Designing a minibinder against peptide deformylase

The target is peptide deformylase from the Parcubacteria group: MLDRDAKILRLVAKPIPQKDIGTKKLGDIIAKMKKAVRAEEDGVAIAAPQIGASLRMFVVKGGILPRHPVDQVFINPEMIKASKKKHKVEEGCLSVRYLYGAVDRHEKATITAYDEKGAKKTFGASGLLAQIFQHEIDHLEGVLFTDKAENVRDLPPEKGS

The starting binder: SDAEYARFLRLSRQLFFSLLRKRDRMSDEDAAELEDLTDRFFRAPIAREIIRELRELAERLAGDPAFAEDRRRAEEVFRRYERLQ

All structures and outcomes here are computed predictions, and none has been tested in the laboratory.

The first trial swaps a residue in the binder's first helix, A6V, and predicted binding improves. Alanine touches the target's Y100 and L155, while valine keeps both and also reaches R153 and D154. Its extra methyl groups probably fill this partly hydrophobic patch better. The A6V design becomes the current lead.

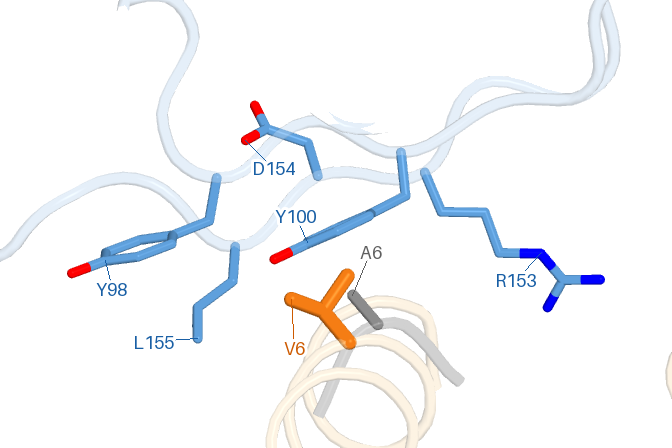
A6V near target Y100, R153, D154 and L155, with the old side chain in gray, the new one in orange and target residues in blue. These views use one predicted model apiece and draw its polar contacts as dashes; the text counts only contacts that most of the models share.

With D2M, the modelled complex is likely much looser than with the current lead. D2, at the start of helix 1, lies against the target's R153, but with methionine the binder has no reliable placement. A negative charge may suit both the neighboring arginine and the beginning of a helix. The swap is dropped.

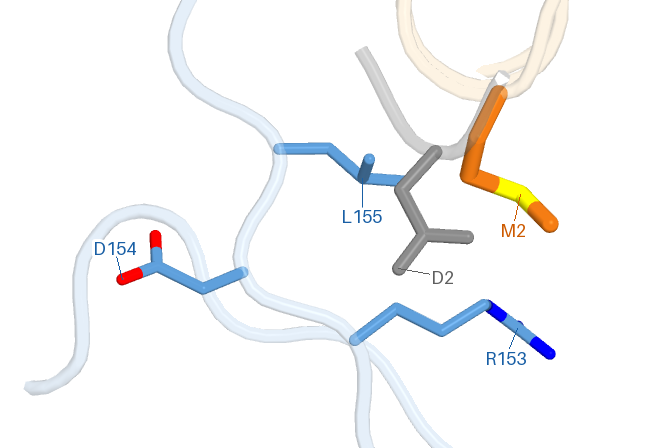
D2M beside target R153, D154 and L155.

R43L is predicted to be a much weaker binder. R43, in the loop after helix 2, rests on the target's H87 and hydrogen bonds to it. Leucine's side chain cannot make that bond, which may be part of why the variant finds no dependable position. Arginine stays.

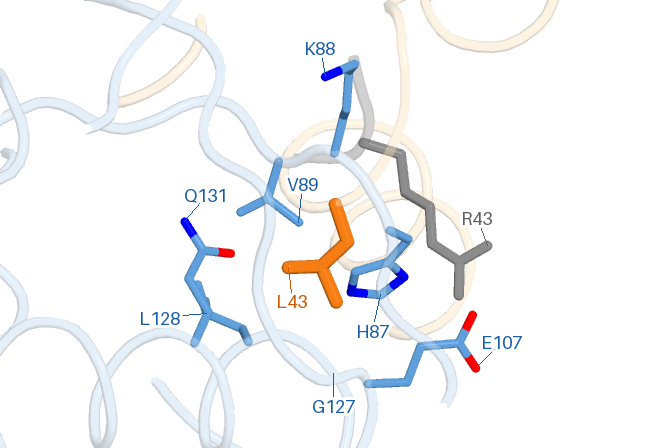
R43L laid onto the earlier design's pose, near target H87, K88 and V89.

Together, Y5R, F42Q and I46Y greatly weaken predicted binding. Binder Y5 lies against the target's R153, F42 in helix 2 packs against the target's L128, and loop residue I46 has no lasting contact. The variant's placement is uncertain. A like charge beside R153 or a polar group beside L128 could be responsible, but the effects cannot be separated. None is kept.

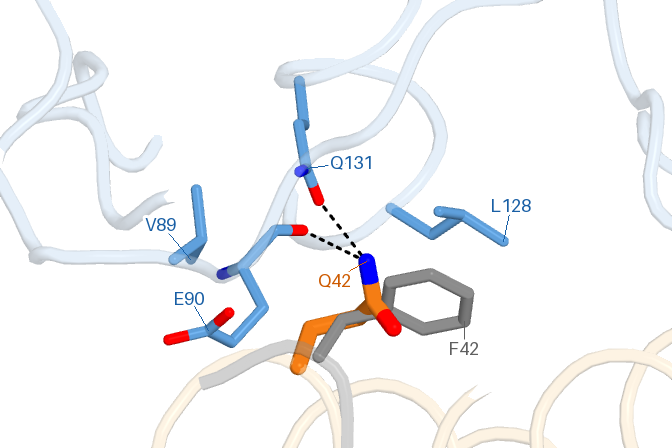
F42Q near target V89, E90, L128 and Q131.

The variant with R10V, F17I and E35Y is a worse binder in the prediction. In helix 1, V10 keeps the target's Y100 but gives up Y98, and I17 keeps D42 and V44 but loses I64. In helix 2, Y35 loses the glutamate's contact with the target's P66. The binder shifts and gains some polar contacts, including a salt bridge from its D2 to the target's R153, but these apparently do not repay the lost packing. All three swaps are discarded.

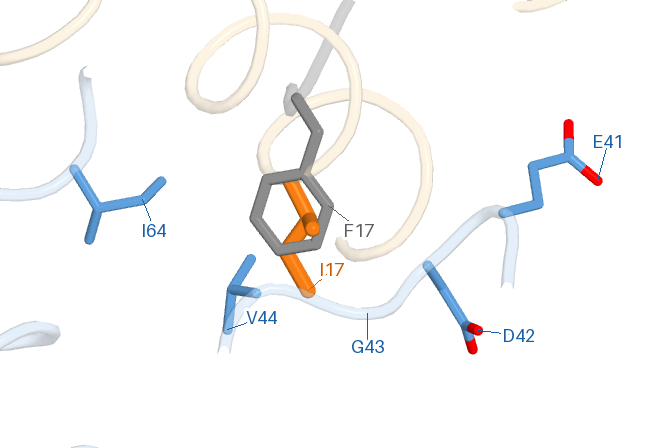
F17I near target E41, D42, V44 and I64.

Predicted binding is preserved under A3R. The alanine, early in helix 1, only grazes the target's D154 and L155, whereas arginine lies against L155 and forms a salt bridge with E158. Meanwhile binder R7 loses its packing with L155, and binder A44 with K88, so gains and losses may cancel. The current lead stands.

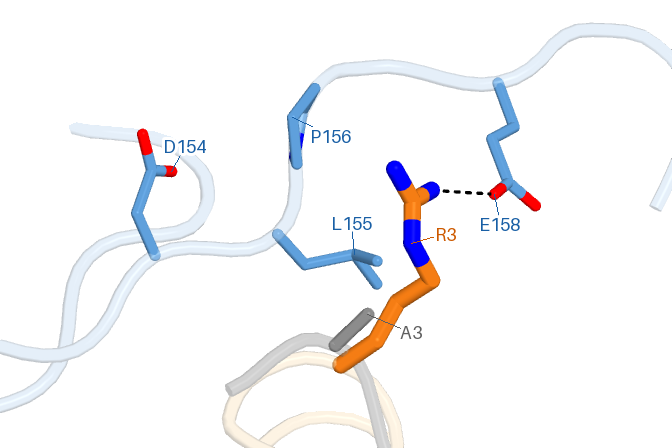
A3R near target D154, L155 and E158.

With F42L, the predicted complex is likely tighter. Like phenylalanine, leucine packs against the target's L128 and makes a backbone hydrogen bond with E90. Binder P45 now meets E90, although A44 loses its contacts with the target's K88 and F17 with I64. These changes do not clearly explain the gain, though a smaller, nonaromatic side chain may sit more easily here. This design, carrying A6V and F42L, becomes the current lead.

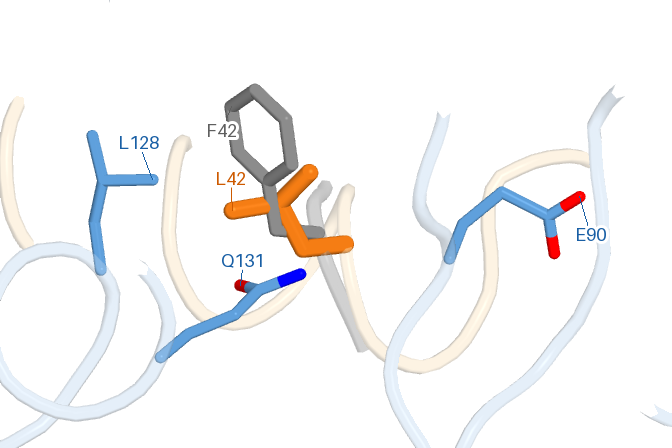
F42L beside target E90, L128 and Q131.

Y5E is expected to be a weaker binder. Glutamate keeps the contact with the target's R153 and even adds a salt bridge, while elsewhere binder F17 loses its packing with L128 and binder R21 with K61. Salt bridges compete with water, and this one may be worth less than a broad aromatic ring against the arginine. Tyrosine stays.

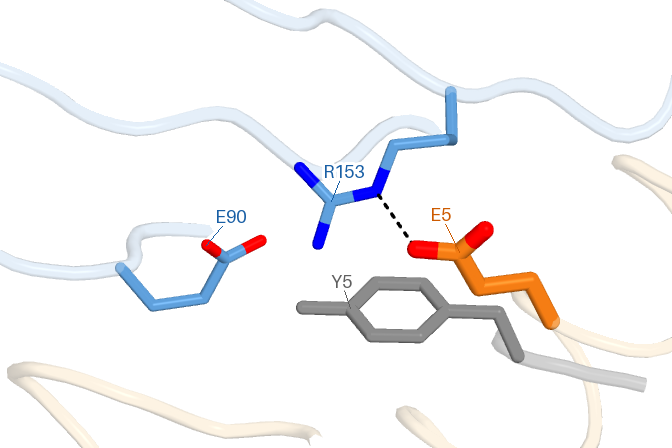
Y5E near target E90 and R153.

V6I leaves predicted binding essentially unchanged. Isoleucine touches the same target residues as valine, Y100, R153, D154 and L155, while binder R7 slips off L155. The patch seems to accept the extra carbon without rewarding it, and valine is retained.

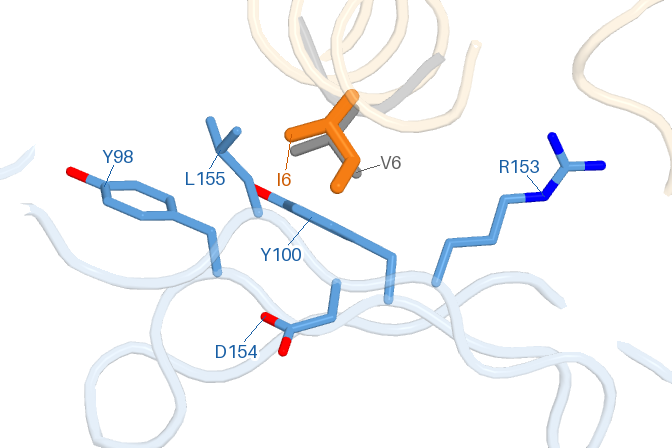
V6I near target Y100, R153, D154 and L155.

The Q14R variant is a far worse binder in the prediction. Q14, in helix 1, lies against the target's E41 and D42. An arginine might seem well suited to these acids, yet the variant has no trustworthy placement, and the contacts do not say why. The current lead is unchanged.

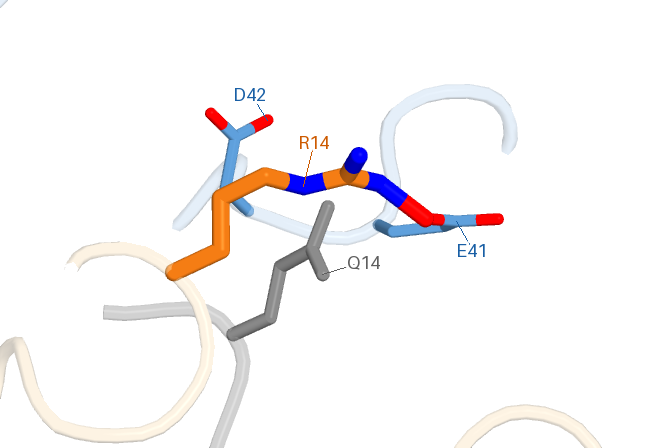
Q14R beside target E41 and D42.

Predicted binding is severely impaired under R23K. R23, in helix 1, hydrogen bonds to the backbone of the target's G63 and I64 and rests on P66. With lysine, the binder cannot be placed with confidence. The charge is the same, so the likely loss is arginine's flat guanidinium group, which can bridge several backbone carbonyls. The swap is rejected.

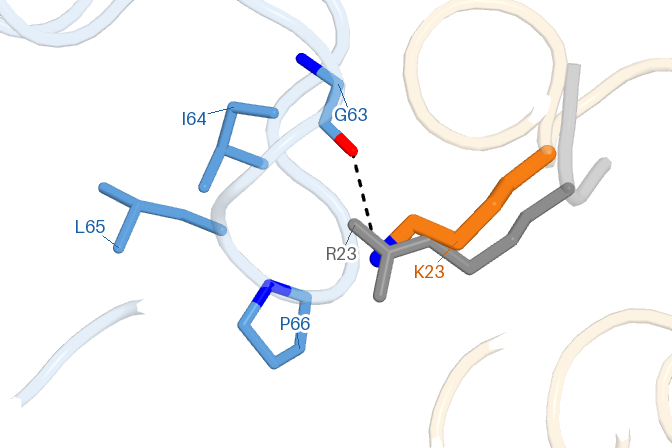
R23K beside the target loop of G63, I64, L65 and P66.

With A3P, the modelled complex is likely about as tight as with the current lead. Proline turns a glancing contact into packing against the target's L155, and binder R21 gains a hydrogen bond to the backbone of G62. Proline is often tolerated in a helix's first turn, and position 3 appears permissive. Alanine remains.

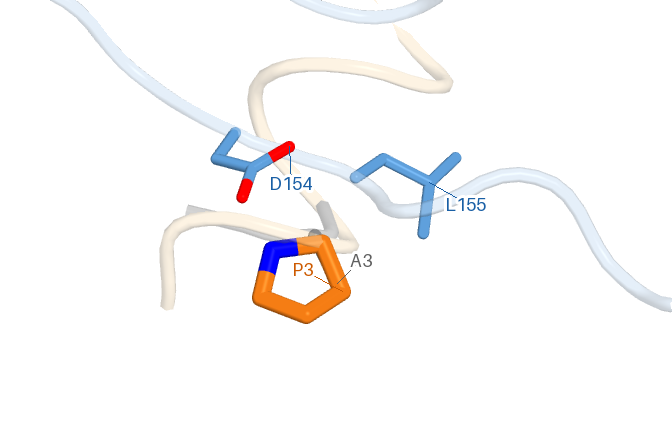
A3P near target D154 and L155.

Combining V6A, L9Y and R13M gives a much weaker predicted binder. All three original helix 1 residues touch the target's Y100, and L9 also meets E90. The variant has no reliable placement. Remodelling so much around one tyrosine may spoil the fit, but no single swap can be blamed, and none is carried forward.

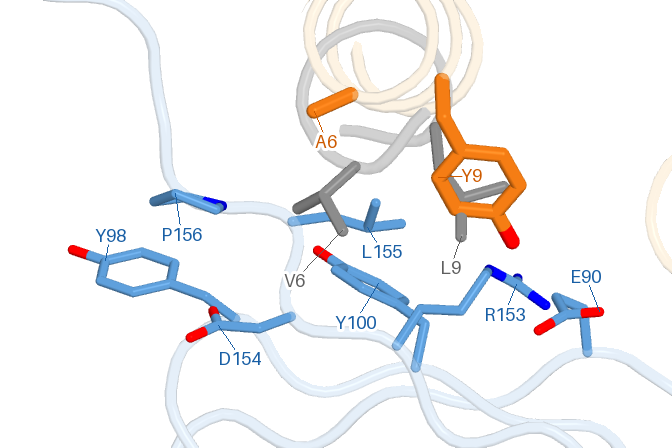
V6A and L9Y near target E90, Y100, R153 and L155.

R23Q, L42R and R43M together sharply weaken predicted binding. Q23 only brushes the target's G63, giving up arginine's hydrogen bonds to that loop. R42 keeps the contacts with the target's E90 and L128 and adds V89, G127 and a hydrogen bond to Q131, while M43 still rests on H87. The loss at position 23 is a plausible cause, given R23K, though a charge against L128 could also be costly. The set is dropped.

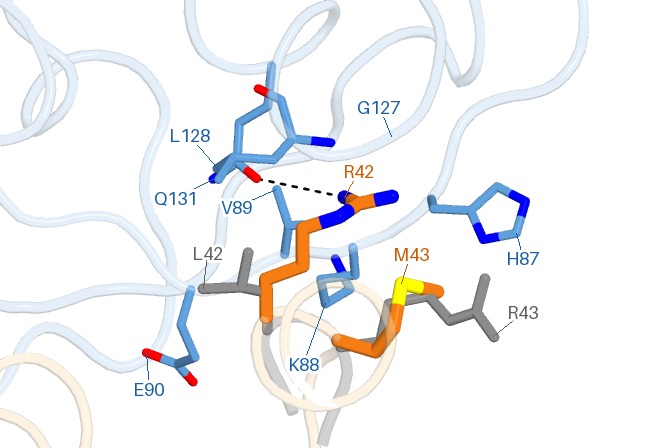
L42R and R43M near target H87, V89, E90, L128 and Q131.

The variant with Q14R, L42M and I46F is a better binder in the prediction. R14 lies against the target's E41 and D42 as glutamine did, M42 keeps leucine's contacts with E90 and L128, and F46 makes no lasting target contact. Binder R21 gains a hydrogen bond to the backbone of the target's G62. So little changes that the gain is hard to explain or assign. Q14R fared badly alone, which suggests that its effect depends on the accompanying swaps. All three join the current lead.

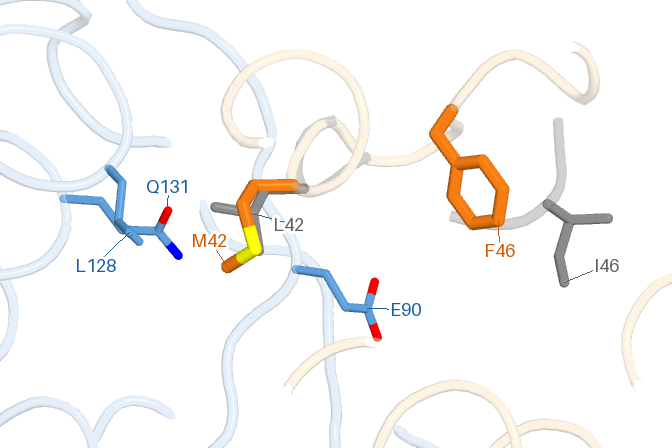
L42M and I46F, with target E90, L128 and Q131.

Predicted binding is heavily impaired under D2Y, A3Q and R14Y. Binder D2 touches the target's R153, A3 skims D154 and L155, and R14 meets E41 and D42. After the swaps, no placement is dependable. Losing the aspartate is a suspect, as with D2M, but the other swaps may contribute. The current lead stands.

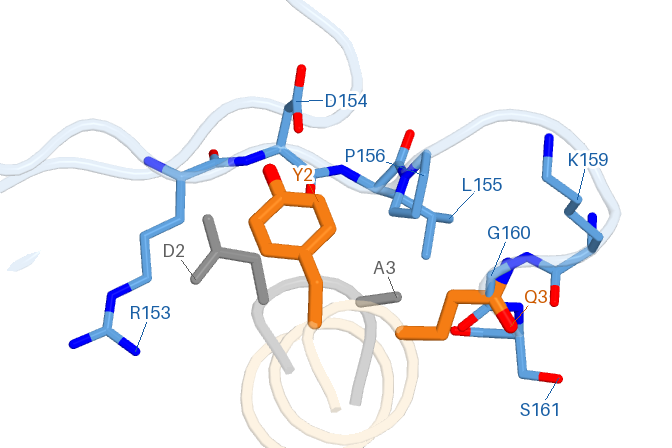
D2Y and A3Q laid onto the earlier design's pose, near target R153, D154 and L155.

With V6A alone, the predicted complex is likely much looser. Alanine keeps only the target's L155, losing Y100 and R153, and binder D2 and L9 lose their contacts with R153 and E90. This reverses the first trial and supports the idea that position 6 needs enough bulk to seat this end of the helix. Valine stays.

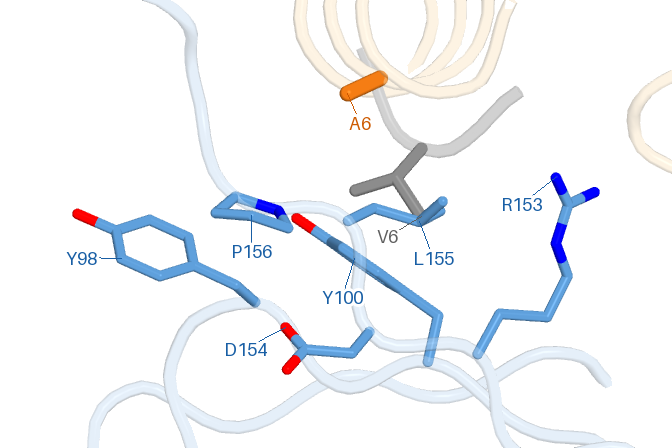
V6A near target Y100, R153 and L155.

The best design overall carries A6V, Q14R, F42M and I46F. Its interface is modelled with confidence, and it is predicted to bind far better than the starting design.

Its sequence: SDAEYVRFLRLSRRLFFSLLRKRDRMSDEDAAELEDLTDRFMRAPFAREIIRELRELAERLAGDPAFAEDRRRAEEVFRRYERLQ

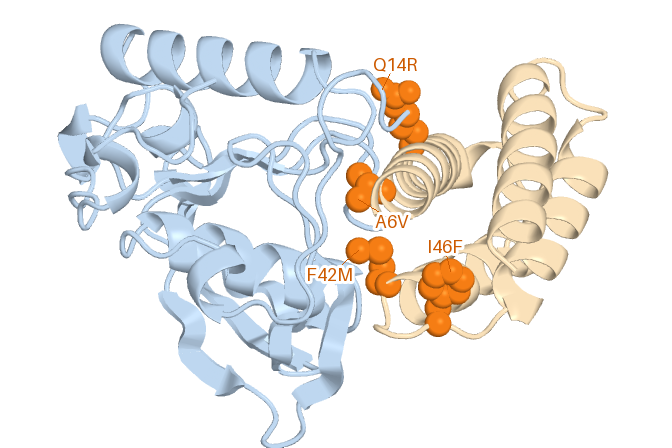
The whole final complex, with the target in pale blue, the binder in pale orange and side chains that differ from the start as orange spheres.

Against this target, the predictions favor a branched hydrophobic residue, valine or isoleucine, at binder position 6, packed among the target's Y100, R153 and L155. They favor aspartate at 2 and tyrosine at 5 beside R153, while position 3 is forgiving. At the other end of helix 1, they favor arginine at 23 to hydrogen bond with the target's G63 to L65 backbone. Binder L9, R10, R13 and F17 line the interface between these ends, though none was tested alone.

Where the binder meets the target's E90 and L128, the predictions favor leucine or methionine at 42, followed by arginine at 43 against H87. Arginine at 14 is favored only in the company of M42 and F46. They argue against shrinking position 6, replacing R23 even with lysine, putting a hydrophobic residue at 2 or 43, and counting on a new salt bridge to improve binding by itself.